The target is a NifU-like protein: MSSNADIYHEMIVDYSRNPVNYGKIEDHDVTFHDSNPLCGDSIDIDMKIDDNKVTDIKFHGKGCAICMACSSVLTEITKGKSIEDVRKIEKNDVLSELGLEHLQAVRIKCALLSLKVLKSALYTYIGKHLENSEDVDKLKEEAANLY

The starting binder is a nanobody, numbered sequentially along its chain: QVQLQESGGGLVQPGGSLRLSCAASGFKFSIPNMYWVRQAPEKGLEWVSTISLTGRRKYYKDSVKGRFTVSRDNAKNTLYLQMNSLKPEDAAQYYCAKIVLLPIDDDTLRPTIDYRGQGTQVTVSS

Every structure and effect described here comes from a computer prediction of the interface, and none is measured.

The first mutant is Ile31Leu+Arg57Leu. In the starting binder, the initial parent, Ile31 of CDR1 rests on target Ser96. Arg57 of CDR2 forms a salt bridge with target Asp14, lies against Tyr15 and hydrogen-bonds to the backbone of Asn18. Predicted binding is much weaker, and the mutant cannot be placed reliably on the target. Leucine can make neither of the arginine's polar interactions, a plausible cause, although the change at position 31 may contribute.

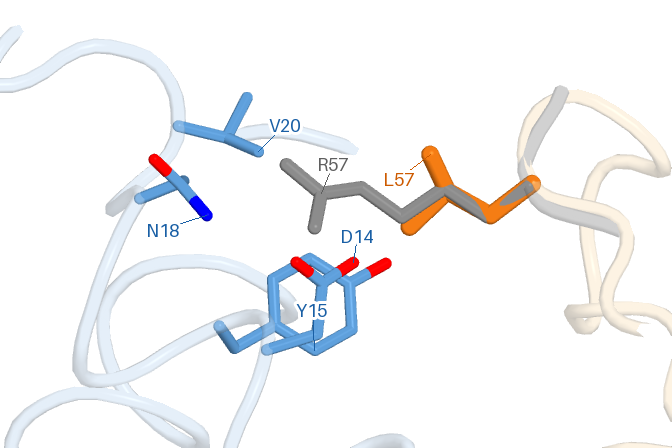
Arg57Leu is overlaid on the parent's pose near target Asp14, Tyr15 and Asn18, with the old side chain gray, the new one orange and target residues blue. These views use one predicted model apiece and draw its polar contacts as dashes; the text goes by what most predictions agree on, which may be fewer bonds.

Ile99Leu+Asp106Phe changes CDR3, where Ile99 grazes target Gly99 and Asp106 uses its backbone to hydrogen-bond with target Arg107. The result is a large predicted loss. No trustworthy structure shows why, but replacing a small charged residue with an aromatic one could reshape the loop, as could the altered branching at position 99.

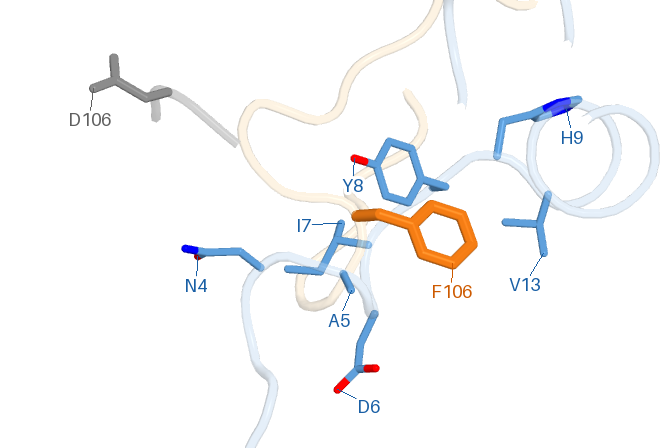
Asp106Phe is laid onto the parent's pose, with target Asn4 through His9.

Ile31Asn alters only the CDR1 residue that rests on target Ser96. Predicted binding is weaker, so the parent stays. The asparagine merely brushes target Asp93, Ser96 and Glu97, which suggests that it gives up the isoleucine's packing without finding a hydrogen bond in return. Polar neighbors do not guarantee a polar side chain a partner.

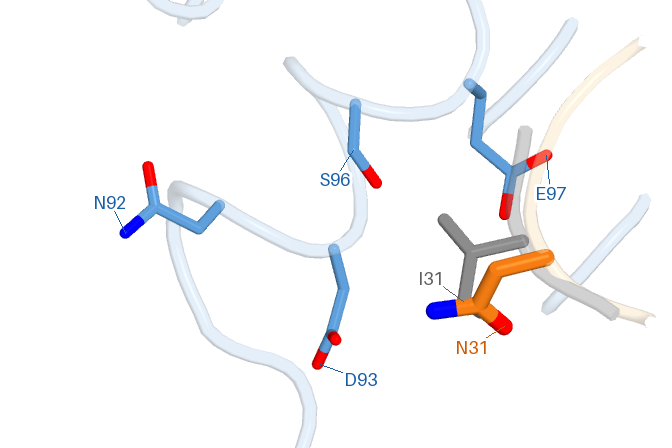
Ile31Asn is shown beside target Asp93, Ser96 and Glu97.

Next comes Leu53His+Tyr59Arg, in CDR2. Leu53 sits against target Ile77 and Glu97, and its backbone hydrogen-bonds to the latter. Tyr59 lies across target Glu10, Met11 and Asp14, with a hydrogen bond to Asp14. This pair brings a large predicted loss and leaves the binding mode uncertain. The nearby acids might seem to welcome histidine and arginine, but lost nonpolar packing may outweigh any attraction. Neither mutation can be blamed alone.

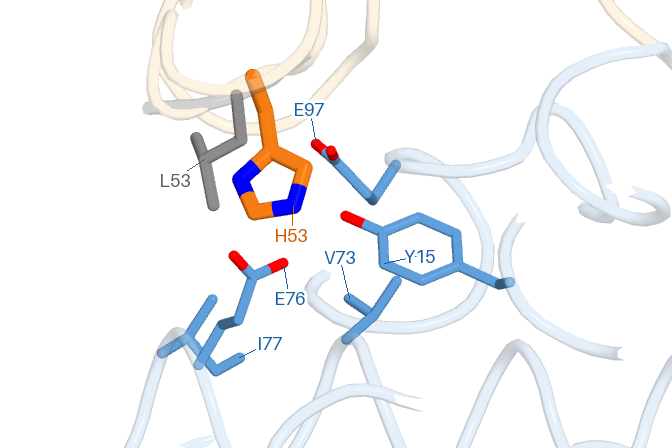
Leu53His is superimposed on the parent's pose near target Glu76, Ile77 and Glu97.

Pro32Arg+Leu53Tyr replaces the same leucine along with Pro32 of CDR1, which lightly touches target Ser96 and Glu97. Binding is predicted to be far weaker, with no dependable arrangement of the complex. Removing proline may loosen CDR1, or the arginine or the tyrosine hydroxyl may be hard to accommodate.

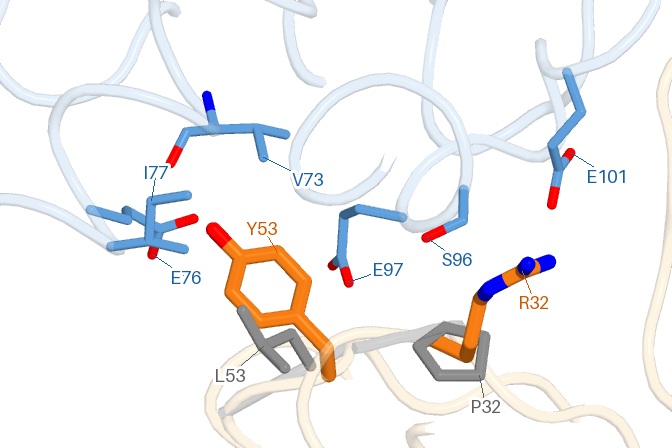
Pro32Arg+Leu53Tyr is laid onto the parent's pose, with target Ile77, Ser96 and Glu97.

Tyr35Trp+Tyr59Glu+Pro103Ile spans all three CDRs. Tyr35 has no stable target contact, Tyr59 covers target Glu10, Met11 and Asp14, and Pro103 meets target His102 and Gln104. Predicted binding is again much weaker, and the new contacts cannot be read with confidence. A glutamate beside two target acids could be repelled, though the other mutations may also do harm.

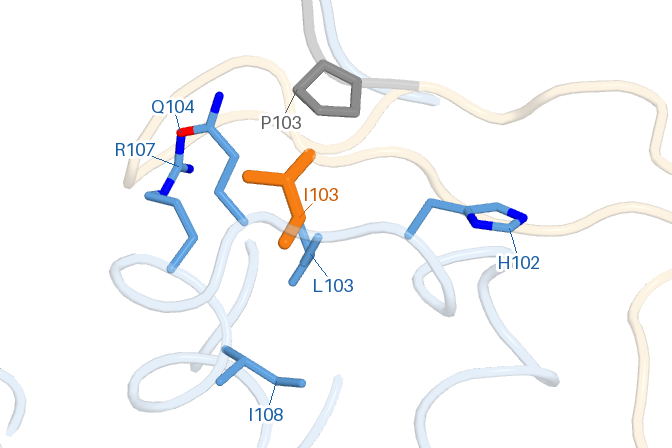
Pro103Ile is overlaid on the parent's pose near target His102, Gln104 and Arg107.

Asn33Ala trims a CDR1 residue that contacts target Met11 and Glu97 and hydrogen-bonds to the Glu97 backbone through both its side chain and its own backbone. Predicted binding is stronger, and this mutant becomes the parent. Alanine keeps both packing contacts and a hydrogen bond from its backbone to Glu97, while binder Thr54 now meets target Glu76. The amide is evidently dispensable: a methyl group may fit better beside methionine, and it avoids the cost of stripping water from a polar group.

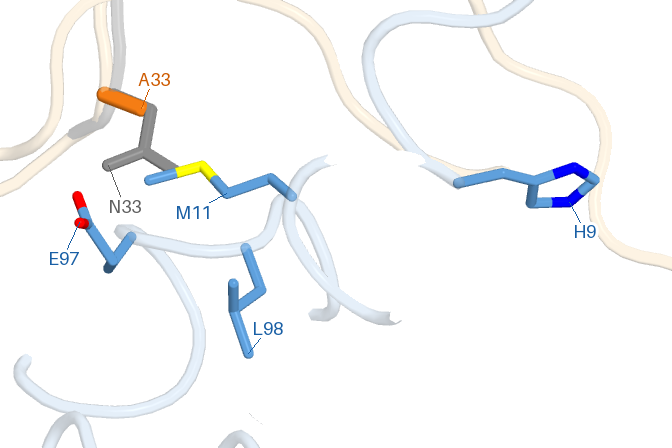
Asn33Ala is shown with target Met11, Glu97 and Leu98.

Leu101Phe+Arg110Glu returns to CDR3. In the new parent, Leu101 nestles against target Tyr8, Gly99 and Leu100 and shares a backbone hydrogen bond with Gly99, whereas Arg110 has no lasting target contact. A predicted gain follows, and both mutations are carried forward. Phe101 retains Tyr8, Gly99 and the backbone bond but not Leu100. Elsewhere, binder Phe29 takes over from Ile31 against target Asp93, and binder Lys98 reaches target Ser96. The ring may suit the surface at Tyr8, but Glu110, though it too lacks a steady contact, could act through charge or loop shape.

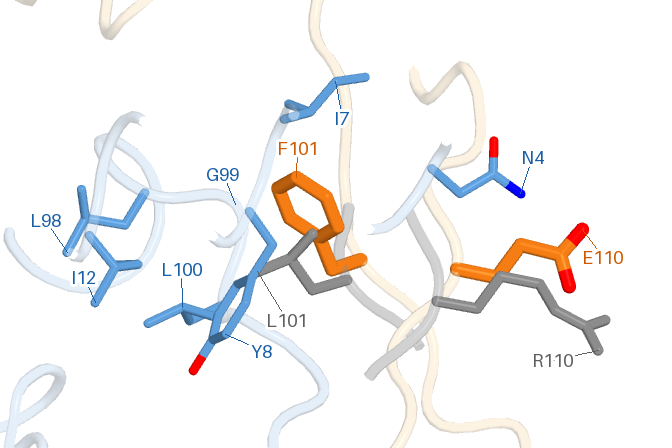
Leu101Phe+Arg110Glu is shown with target Tyr8, Ile12, Gly99 and Leu100.

Arg56Lys keeps the positive charge of a CDR2 residue that forms a salt bridge with target Glu76. Predicted binding is essentially unchanged, and the parent retains arginine. Lysine only skims Glu76, so the bridge seems to contribute little, as is common for ion pairs that compete with water.

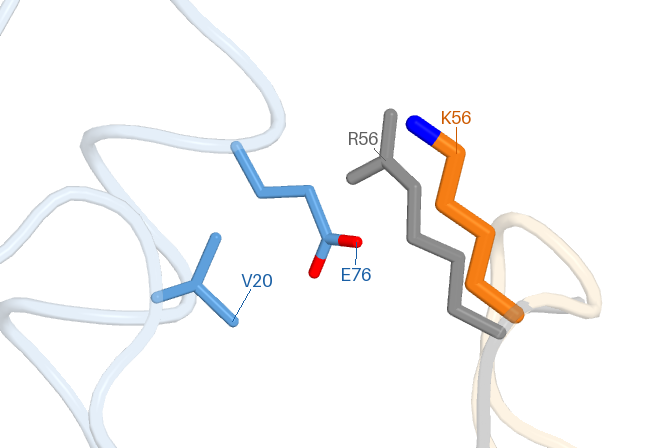
Arg56Lys is shown near target Val20 and Glu76.

Phe29Tyr+Tyr59Ile adds a hydroxyl to a CDR1 ring lying against target Lys81 and Asp93, and removes the CDR2 ring that covers target Glu10, Met11 and Asp14. The prediction stays about level, and neither mutation is kept. Tyr29 hydrogen-bonds to target Glu90 and contacts Asn92 and Asp93. Ile59 holds on to Glu10 and Met11 but loses Asp14, hydrogen bond included, while binder Thr50 also meets Met11. Gains and losses may cancel, or nonpolar coverage may be what matters most at position 59, which would fit the earlier losses with arginine and glutamate there.

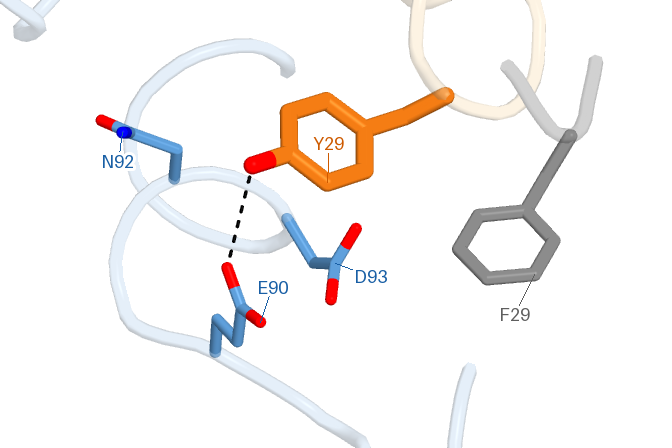
Phe29Tyr is shown with target Glu90, Asn92 and Asp93, the parent laid onto the mutant's pose.

Pro111Leu replaces a CDR3 proline that has only a glancing contact with target Asn4. Here predicted binding weakens. Leucine reaches target Tyr8 and binder Ile31 regains target Asp93, but binder Phe29, Arg57 and Lys98 lose their packing against target Asp93, Asp14 and Ser96, respectively. Proline's rigidity probably helps seat the binder, and a new local contact does not make up for disturbances elsewhere.

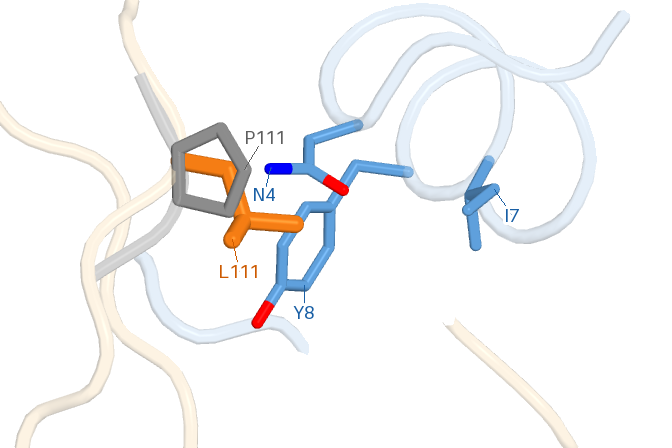
Pro111Leu is shown beside target Asn4, Ile7 and Tyr8.

Phe101Trp enlarges the CDR3 residue that lies on target Tyr8 and Gly99 and pairs with the Gly99 backbone. The outcome is a predicted loss, so phenylalanine stays. Tryptophan preserves those interactions and adds target His9 and Leu100, so the contacts do not explain the result. The larger ring may fit only with some strain.

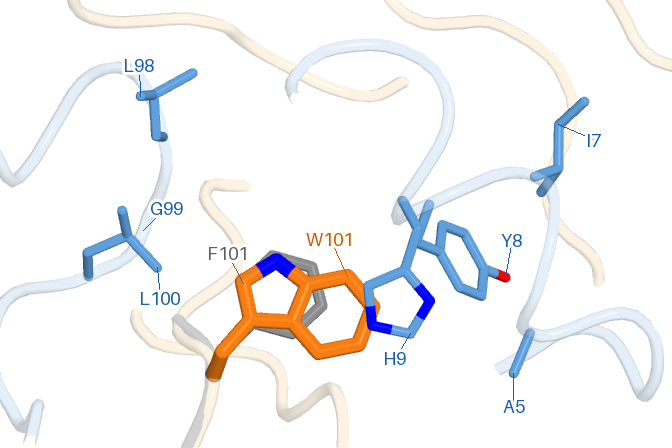
Phe101Trp is shown among target Tyr8, His9, Gly99 and Leu100.

Phe29Ser+Leu53Phe+Asp107Gly changes each CDR. Phe29 leans on target Lys81 and Asp93, Leu53 contacts target Ile77 and Glu97 with a backbone hydrogen bond to Glu97, and Asp107 grazes target Gln104 and Arg107. Binding is predicted to be stronger, making this mutant the parent. Ser29 hydrogen-bonds to Asp93, Phe53 spreads over target Glu76, Ile77 and Glu97 without the backbone bond, and Gly107 scarcely meets Arg107. The backbone of binder Leu109 gains a hydrogen bond to target His9, while binder Thr54 lets go of Glu76 and binder Pro103 of target His102. The serine's bond, the broader ring or a more flexible CDR3 could each contribute.

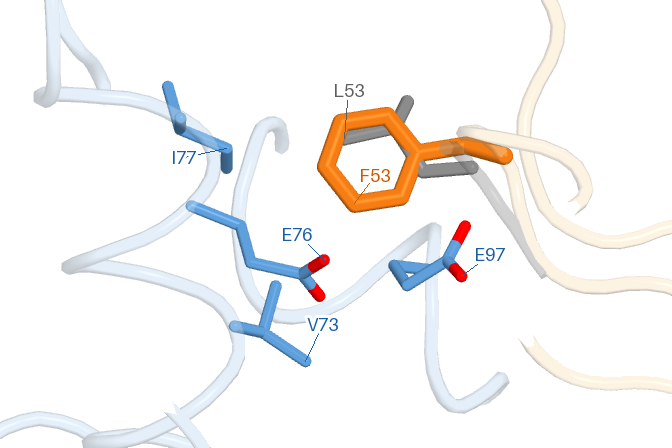
Leu53Phe is shown with target Val73, Glu76, Ile77 and Glu97.

Phe53Leu+Lys58Thr restores leucine where the ring covers target Glu76, Ile77 and Glu97, and replaces a CDR2 lysine with no stable target contact. There is no clear predicted gain or loss, and the parent stands. Leu53 contacts only Glu97 and recovers its backbone bond, while Thr58 finds no steady partner. Binder Pro32 and Thr54 pick up target Ser96 and Glu76, respectively. Neighbors appear to compensate for the smaller side chain, which casts doubt on Phe53 as the sole source of the preceding gain.

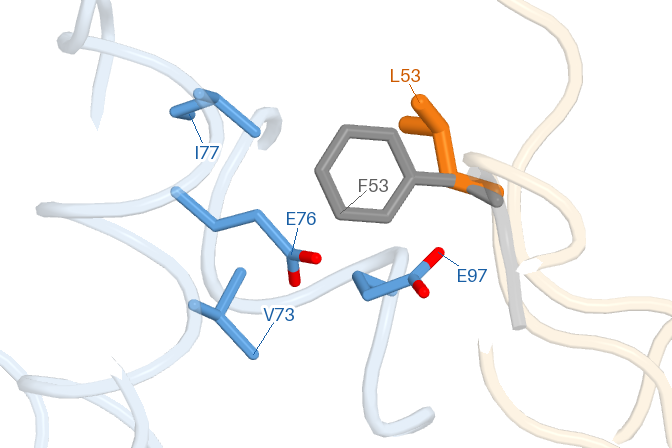
Phe53Leu is shown beside target Glu76, Ile77 and Glu97.

Phe53Val+Phe101Leu+Leu102Val shrinks three nonpolar side chains. Phe53 covers the patch around target Ile77, Phe101 in this parent touches target Tyr8, His9, Ile12, Gly99 and Leu100, and Leu102 rests on target His102. Predicted binding holds about steady, and the mutant is set aside. Val53 keeps only target Glu97, adding a backbone bond to it. Leu101 keeps Tyr8, Gly99 and the backbone pairing with Gly99, and Val102 hardly reaches His102. New contacts elsewhere, including a salt bridge from binder Arg57 to target Glu76, may offset the reduced packing and the loss of binder Leu109's bond to His9.

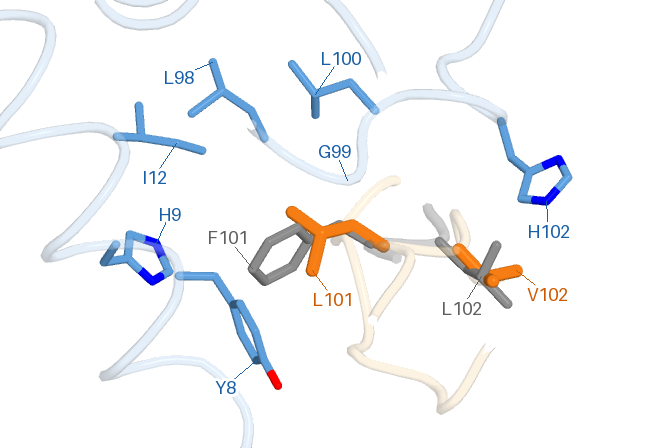
Phe101Leu+Leu102Val is shown with target Tyr8, Gly99, Leu100 and His102.

Ala33Met+Thr54Lys+Lys98Arg lengthens a side chain in each CDR. Ala33 sits against target Met11, Thr54 brushes target Glu76, and Lys98 forms a salt bridge with target Glu101. Predicted binding comes out weaker, and the parent is retained. Met33 still meets Met11 and pairs its backbone with that of target Glu97, Lys54 lies against Glu76, and Arg98 keeps the bridge while bonding to the backbone of target Ser96. However, binder Tyr35, Trp47 and Ile99 all lose their packing on target Tyr8. The added bulk may shift the binder enough to open that cluster.

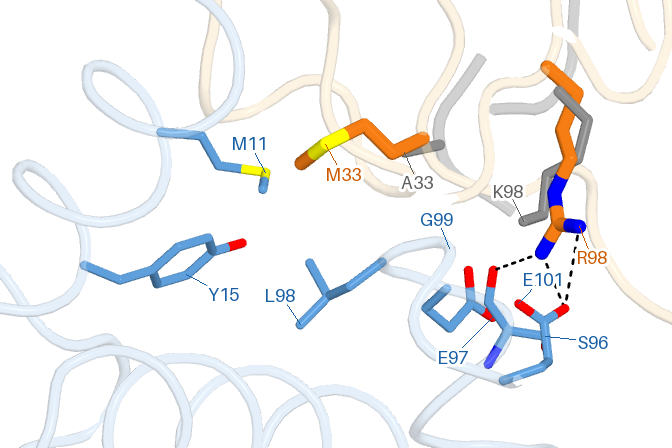
Ala33Met+Lys98Arg is shown with target Met11, Ser96, Glu97 and Glu101.

The best design overall carries Phe29Ser+Asn33Ala+Leu53Phe+Leu101Phe+Asp107Gly+Arg110Glu. Its interface is modelled with confidence, and its predicted binding is much stronger than that of the starting nanobody.

Its sequence is: QVQLQESGGGLVQPGGSLRLSCAASGFKSSIPAMYWVRQAPEKGLEWVSTISFTGRRKYYKDSVKGRFTVSRDNAKNTLYLQMNSLKPEDAAQYYCAKIVFLPIDDGTLEPTIDYRGQGTQVTVSS

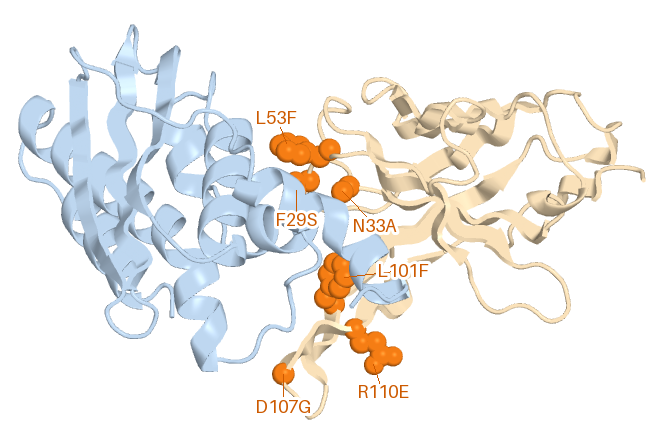
The whole final complex is shown with the target pale blue, the binder pale orange and the side chains that differ from the start as orange spheres.

Against this target, the predictions favor a binder that surrounds target Tyr8 with aromatic and nonpolar side chains, here Tyr35, framework Trp47, Ile99, Phe101 and Pro111. Binder position 101 also pairs with the backbone of target Gly99, and it accepts phenylalanine or leucine while tryptophan does worse. Position 33 does best with a small residue against target Met11, and position 53 tolerates phenylalanine, leucine or valine against target Glu97. Isoleucine is preferred to asparagine at 31, and proline to leucine at 111. Position 59 appears to need an uncharged side chain over target Glu10 and Met11.

The favored design also answers the target's acids, with binder Arg57 at Asp14, Lys98 at Glu101 and Ser29 at Asp93, whereas the bridge from binder Arg56 to target Glu76 seems optional. The predictions argue against losing Arg57 or Pro32, placing a charge at 59, putting a polar ring at 53 or phenylalanine at 106, and lengthening 33, 54 and 98 together, though each of these warnings rests on combined mutations. Throughout, they favor side chains that fit without disturbing their neighbors over those that simply touch more of the target.